Designing a minibinder against a family 25 carbohydrate-binding module

This site asks a binder to cover exposed nonpolar groups while finding partners for the polar atoms among them. On the target, a carbohydrate-binding module family 25 domain-containing protein from Bacillota, tryptophan rings and aliphatic side chains lie among asparagines, charged residues and open backbone, all of which give up water when covered. Every structure and binding effect described here is a computed estimate that experiments would have to confirm.

The target sequence is: MNSIKPFVYSHPIQGVQVKPLTEDGKKVSILYNGLLAQAGAGEIYLHCGTGDISNWENISDLPMERKSNGWEKTVRLESSRQLNFCFRDGINNWDNNGGANWAYRISG

The starting binder, 92 residues long, is: DEEDEESESSEYTKKMMIRFIKLVKKIYRILKNMLGEGGSESSGYKYSRYNEPILRLIAIFRKVMKNYLSEEESQELYRKVFIEIKEEEKNQ

A model of the two together, with the target as the first chain:
Amino acid sequence: MNSIKPFVYSHPIQGVQVKPLTEDGKKVSILYNGLLAQAGAGEIYLHCGTGDISNWENISDLPMERKSNGWEKTVRLESSRQLNFCFRDGINNWDNNGGANWAYRISG
Amino acid sequence: DEEDEESESSEYTKKMMIRFIKLVKKIYRILKNMLGEGGSESSGYKYSRYNEPILRLIAIFRKVMKNYLSEEESQELYRKVFIEIKEEEKNQ
């Protein structure tokens, strides 16, 4: 897990950066510029869930917005549980970080 | 109506592009089969490491095709190549 500082984008891990937008870390911006973006996908979705990295709960599939430096989605966490996520394009090609996925945990 | 050596070279280039597309489609099908029918599941976070080679193949394909196609043409070809493969899988 990467160390995440509030109000600053994390350093990229396989094309993914995270920026907490609030002091409590419950609002986060996820910026994706990984393999799907490099492949030229015209649609990218943030696929996220909570809890155990090997068994996600409350799974959502959220369309991301294209920006000049990648694809962005801001999400709000309802709890302090770990947020797990990966990405897919509009034709179900998946970037799941080689099977490891990505996780964000609120410190504290 | 001028025809020259460039017309013959262009034909050779098109022939090589077709061969490349066929190879890419073949590799893509093999890699998708390695994921198994789990690829029809609603959640791909459980996919094995074979998923990353698929993405790298697509990226290479697009990078090569951009040397010969506009951005719009490249997007359309990407969609046709990989969407058509998915439609064929559903009919089997």

Each mutant is made from the best design so far and compared with it.

The triple mutant G44S, L55A, K86E scores below the starting design. In that design, the backbone of binder Gly44 hydrogen-bonds to target Asn96, Leu55 rests against target Leu35, Leu36 and residues 93 to 95, and Lys86 contacts target Ile91. Shrinking the leucine plausibly costs nonpolar contact, but the mutant cannot be placed reliably, and no single change can be blamed.

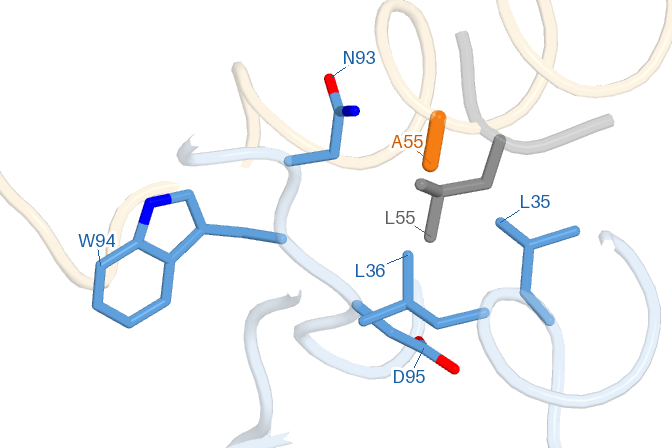
L55A is shown near target Leu35, Leu36 and Trp94, with the old side chain gray, the new one orange and target residues blue. Throughout, dashed lines are the polar contacts of just the one model drawn; a bond that most other predictions lack is treated as absent in the text.

S43N is expected to enhance affinity greatly, and it is kept. Binder Ser43, in a loop, hydrogen-bonds to target His47. Asparagine bonds to His47 through its backbone, while also lying against target Trp56 and bonding to that residue's backbone. Nearby, binder Tyr45 trades backbone-mediated hydrogen bonds for contact with target His47, Cys86 and Trp94. The longer amide seems to let the whole segment settle differently among the rings.

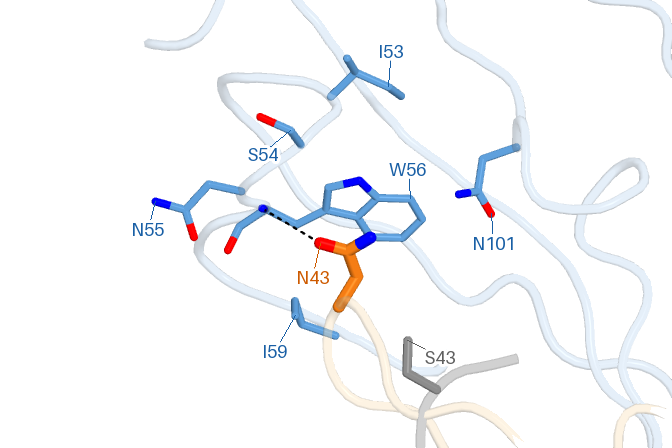
S43N is shown near target Trp56 and Asn101, with the old binder laid onto the new pose.

With S40V and R62N, the binder scores above the best design so far, and both changes carry forward. Binder position 40 makes no lasting contact in either form. In helix 2, Arg62 bonds to the backbone of target Gln38 and leans on Ala39 and Gly40, whereas Asn62 bonds to the backbones of both Gln38 and Ala39. A compact amide may suit this exposed backbone, though its contribution is not isolated. The binder also gains hydrogen bonds from Ser42 to target Asn96 and from the Lys46 backbone to target Asn92, while Asn43 loses its own.

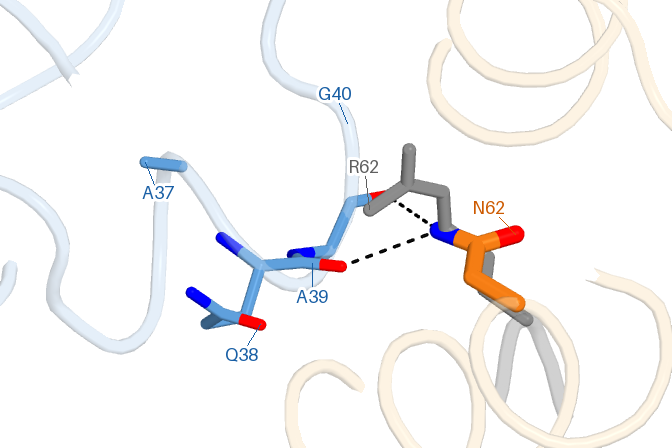
R62N is shown beside target Gln38, Ala39 and Gly40.

N62E is predicted to be deleterious. Both hydrogen bonds from binder Asn62 to the target backbone disappear, leaving only contact with Ala39. Unlike asparagine or arginine, a charged glutamate side chain cannot donate a hydrogen bond to a carbonyl, which probably explains the loss.

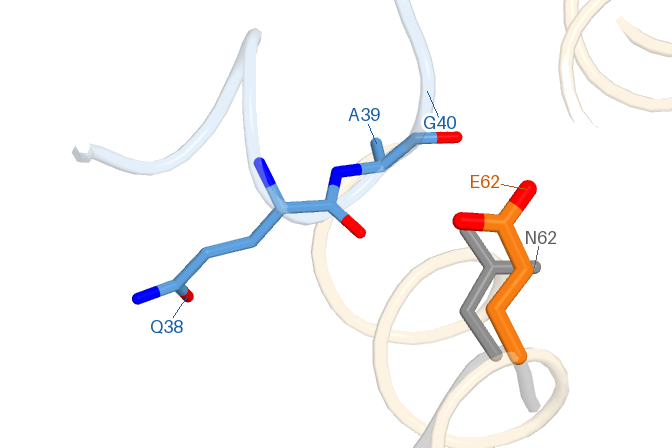
N62E is shown beside target Gln38, Ala39 and Gly40.

Combining K46N, E52F and Y78V gives a much poorer predicted binder. Binder Tyr78, in helix 3, spans target Ala39, Gly40, Ala41 and Ile91 and hydrogen-bonds to Asp89 and Asn93. Valine only grazes that surface and has no hydroxyl. Binder position 46 also loses its bond to target Asn92, and the closer fit of Phe52 against target Leu35 evidently does not compensate.

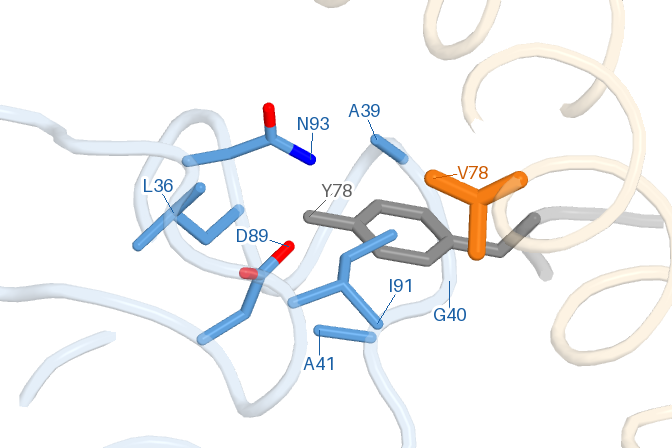
Y78V is shown among target Ala39, Asp89, Ile91 and Asn93.

The pair I58K, A59M is far inferior by the score. In helix 2, binder Ile58 and Ala59 sit against target Ala39 and Gln38, respectively. Lysine may bring a charge into a close nonpolar contact, and methionine may crowd it, but with no dependable model of the complex these remain conjectures.

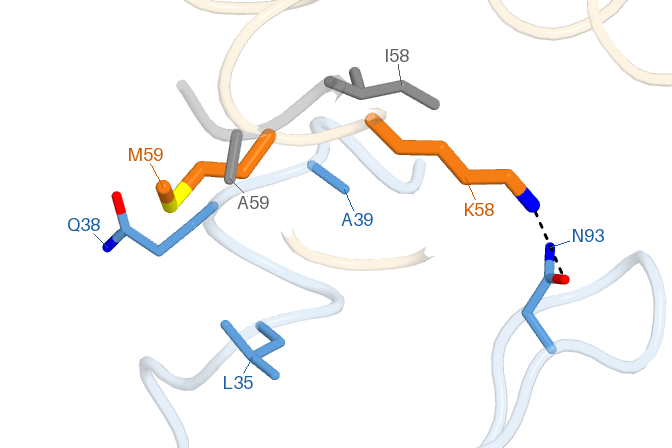
I58K and A59M are shown near target Leu35, Gln38, Ala39 and Asn93.

Together, Y45V, E71Y and Y78L are expected to reduce affinity sharply. They remove the binder ring that meets target His47 and Trp94, the Glu71 salt bridge to target Arg66, and the ring and hydroxyl of Tyr78. The mutant's placement is uncertain, so the damage cannot be divided among them.

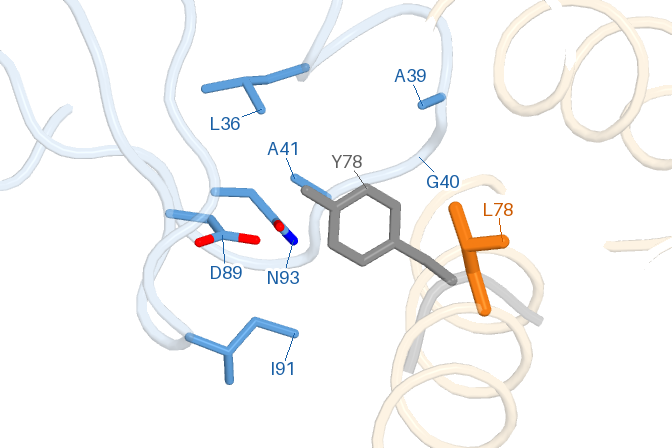
Y78L is shown near target Ala39, Asp89 and Asn93, with the variant laid onto the earlier design's pose.

Y78A alone scores far below the best design so far. Alanine just brushes target Ala39 and Ile91, and the hydrogen bonds to Asp89 and Asn93 are gone. New contacts from binder Asn43 and Tyr45 do not make up the difference. This single change isolates the tyrosine's importance, which likely comes from covering a broad surface while satisfying polar groups at its edge.

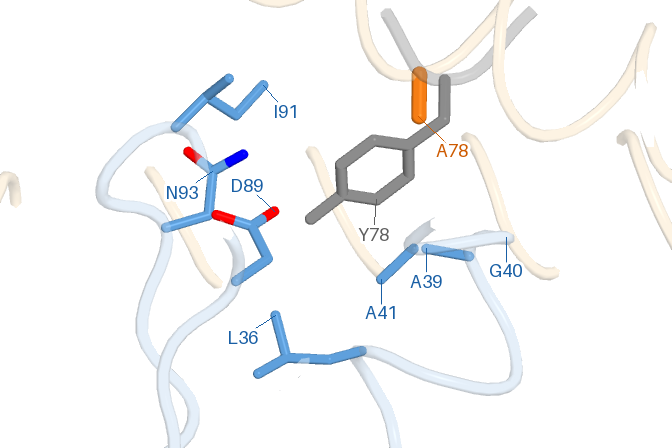
Y78A is shown among target Ala39, Asp89, Ile91 and Asn93.

The mutant K46L, E52D, E71D is predicted to be strongly deleterious. Binder Leu46 touches target Trp94, but the backbone bond to Asn92 is lost. Asp52 meets target Leu35 and brings its negative charge close to target Asp95, while Asp71, one carbon shorter than glutamate, no longer pairs with target Arg66. The binder shifts as a whole, so repulsion and lost reach are only possible contributors.

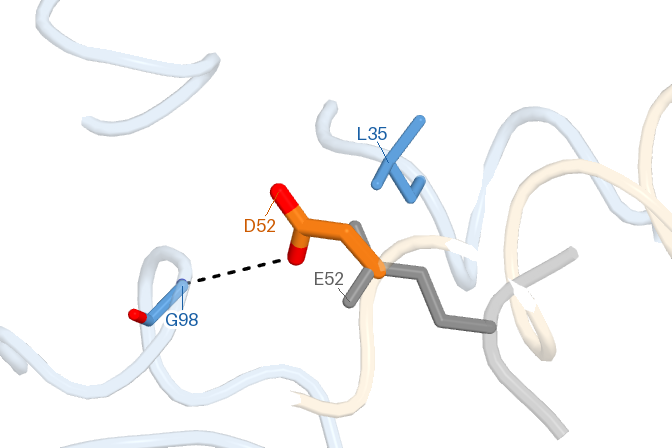
E52D is shown near target Leu35 and Gly98.

K46N with L55N also scores far below the best design so far. Binder position 46 again loses its bond to target Asn92. Asn55 keeps contact with target Leu35 and bonds to the Trp94 backbone, but gives up Leu36, and the binder moves. An amide may be a poor substitute for leucine on this nonpolar patch, although K46N could share the blame.

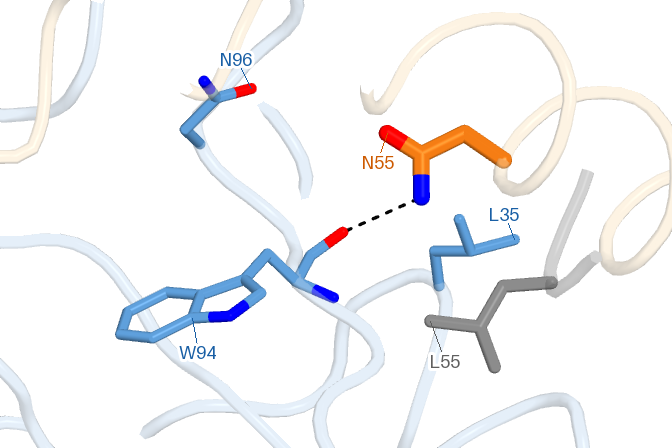
L55N is shown near target Leu35, Trp94 and Asn96, with the old binder laid onto the new pose.

Introducing Y47W, A59G and Y78R is expected to reduce affinity greatly. Binder Tyr47 lies against target Trp94 and hydrogen-bonds to Asn96, whereas tryptophan only skims Asn96. Gly59 loosens the contact with target Gln38. Arg78 forms a salt bridge with target Asp89 but loses the bond to Asn93. Even a complementary charge does not rescue this combination.

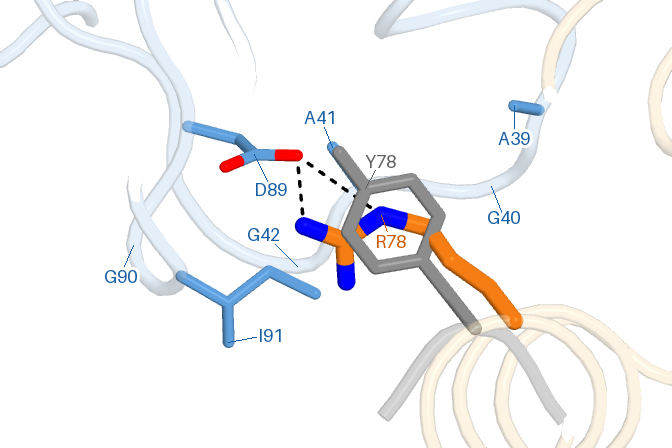
Y78R is shown among target Ala39, Ala41, Asp89 and Ile91.

The combination Y68R, Q75N, R79Y is a better predicted binder and becomes the best design so far. Binder position 68 stays clear of the target. In helix 3, Gln75 rests against target Gly42, while the shorter Asn75 hydrogen-bonds to the Gly40 backbone. Arg79 has no lasting contact, but Tyr79 bonds to the backbone of target Gly42 and covers both Gly42 and Ile91. Glycines leave the backbone accessible, so the gain plausibly comes from one or both of these fits.

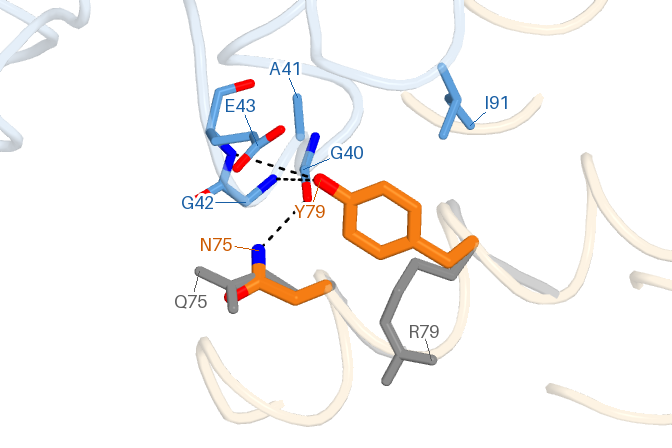
Q75N and R79Y are shown beside target Gly40, Gly42 and Ile91.

E88Q is predicted to be neutral and is not kept. Neither side chain at this position in the binder's helix 3 engages the target, so removing the charge presumably matters little.

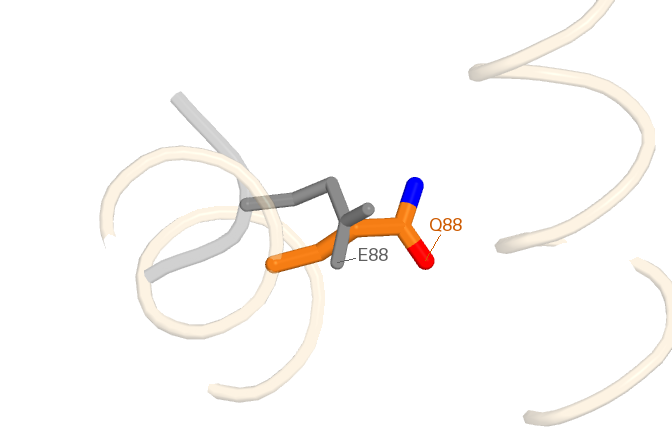
E88Q is shown with no target residue close enough to draw.

By the score, Y78T is far inferior. Binder Thr78 hydrogen-bonds to the backbone of target Ala39 but loses the tyrosine's broad contact and its bonds to Asp89 and Asn93. Farther away, binder Asn43 leaves target His47 and Trp56. A hydroxyl alone seems insufficient without the ring that fills the space and positions it.

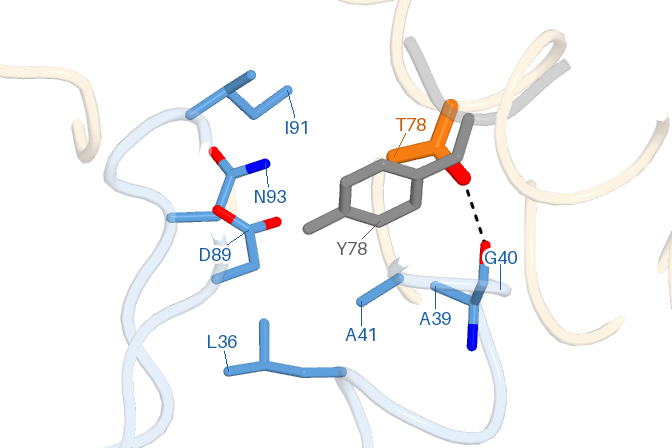
Y78T is shown among target Ala39, Asp89, Ile91 and Asn93.

Making L55S, N62E and Y78S together yields a much poorer predicted binder. The changes remove the binder's leucine from target Leu35 and Leu36, its amide from the Gln38 and Ala39 backbone, and its ring from beside Asp89. No trustworthy placement emerges, but the outcome agrees with earlier losses at these positions.

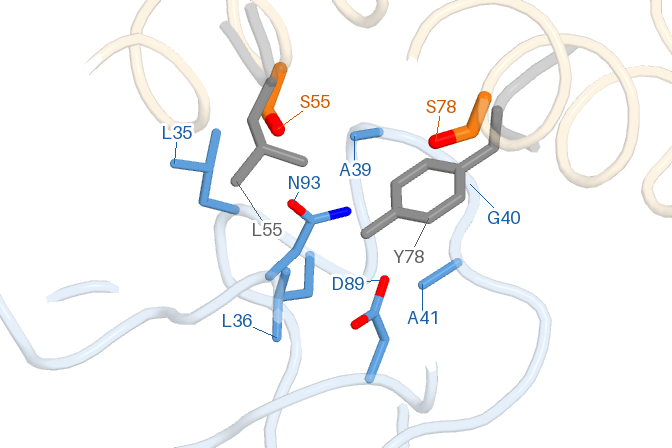
L55S and Y78S are shown near target Leu35, Ala39 and Asp89, with the variant laid onto the earlier design's pose.

E87K scores about level with the best design so far and is not adopted. Binder position 87 has no stable target contact with either charge, which probably explains the indifference.

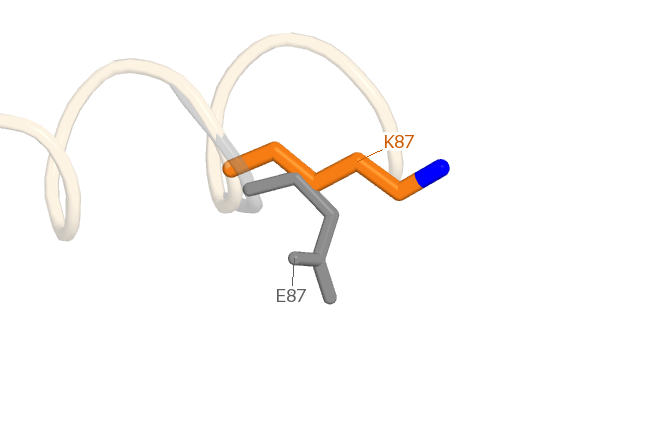
E87K is shown with no target residue close enough to draw.

The best design overall carries S40V, S43N, R62N, Y68R, Q75N and R79Y. It is a far better predicted binder than the start, with a confidently modelled interface.

Its sequence is: DEEDEESESSEYTKKMMIRFIKLVKKIYRILKNMLGEGGVESNGYKYSRYNEPILRLIAIFNKVMKNRLSEEESNELYYKVFIEIKEEEKNQ

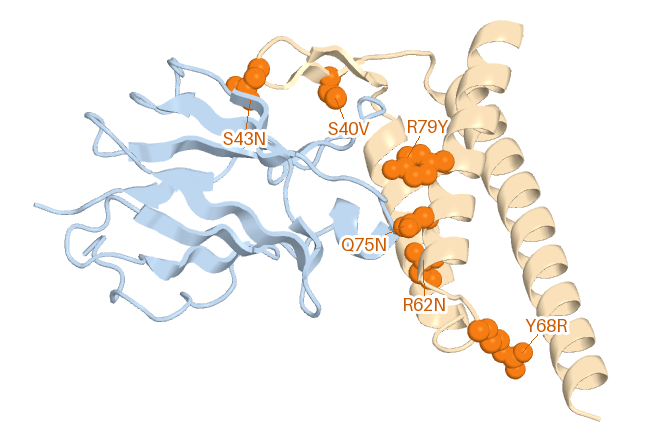
The final complex is shown with the target pale blue, the binder pale orange and side chains that differ from the start as orange spheres.

For this target, the predictions favor tyrosine at binder position 78, covering target Ala39 to Ala41 and bonding to Asp89 and Asn93. They also favor asparagine at 43, beside target His47 and Trp56, and a hydrogen-bond donor such as asparagine at 62, facing the target backbone. Single changes support these three choices.

Evidence from combined changes favors binder Tyr45 and Tyr47 against target Trp94, Lys46 beside target Asn92, and nonpolar Leu55, Ile58 and Ala59 against the target helix around Leu35 and Ala39. It also favors binder Glu71 reaching target Arg66, and Asn75 and Tyr79 along the target's glycine-rich loop.

The predictions argue against small side chains at binder position 78 and glutamate at 62, and more tentatively against small or polar residues at 55, lysine at 58 and aspartate near target Asp95. The charge changes tried at binder positions 87 and 88 offer no predicted gain.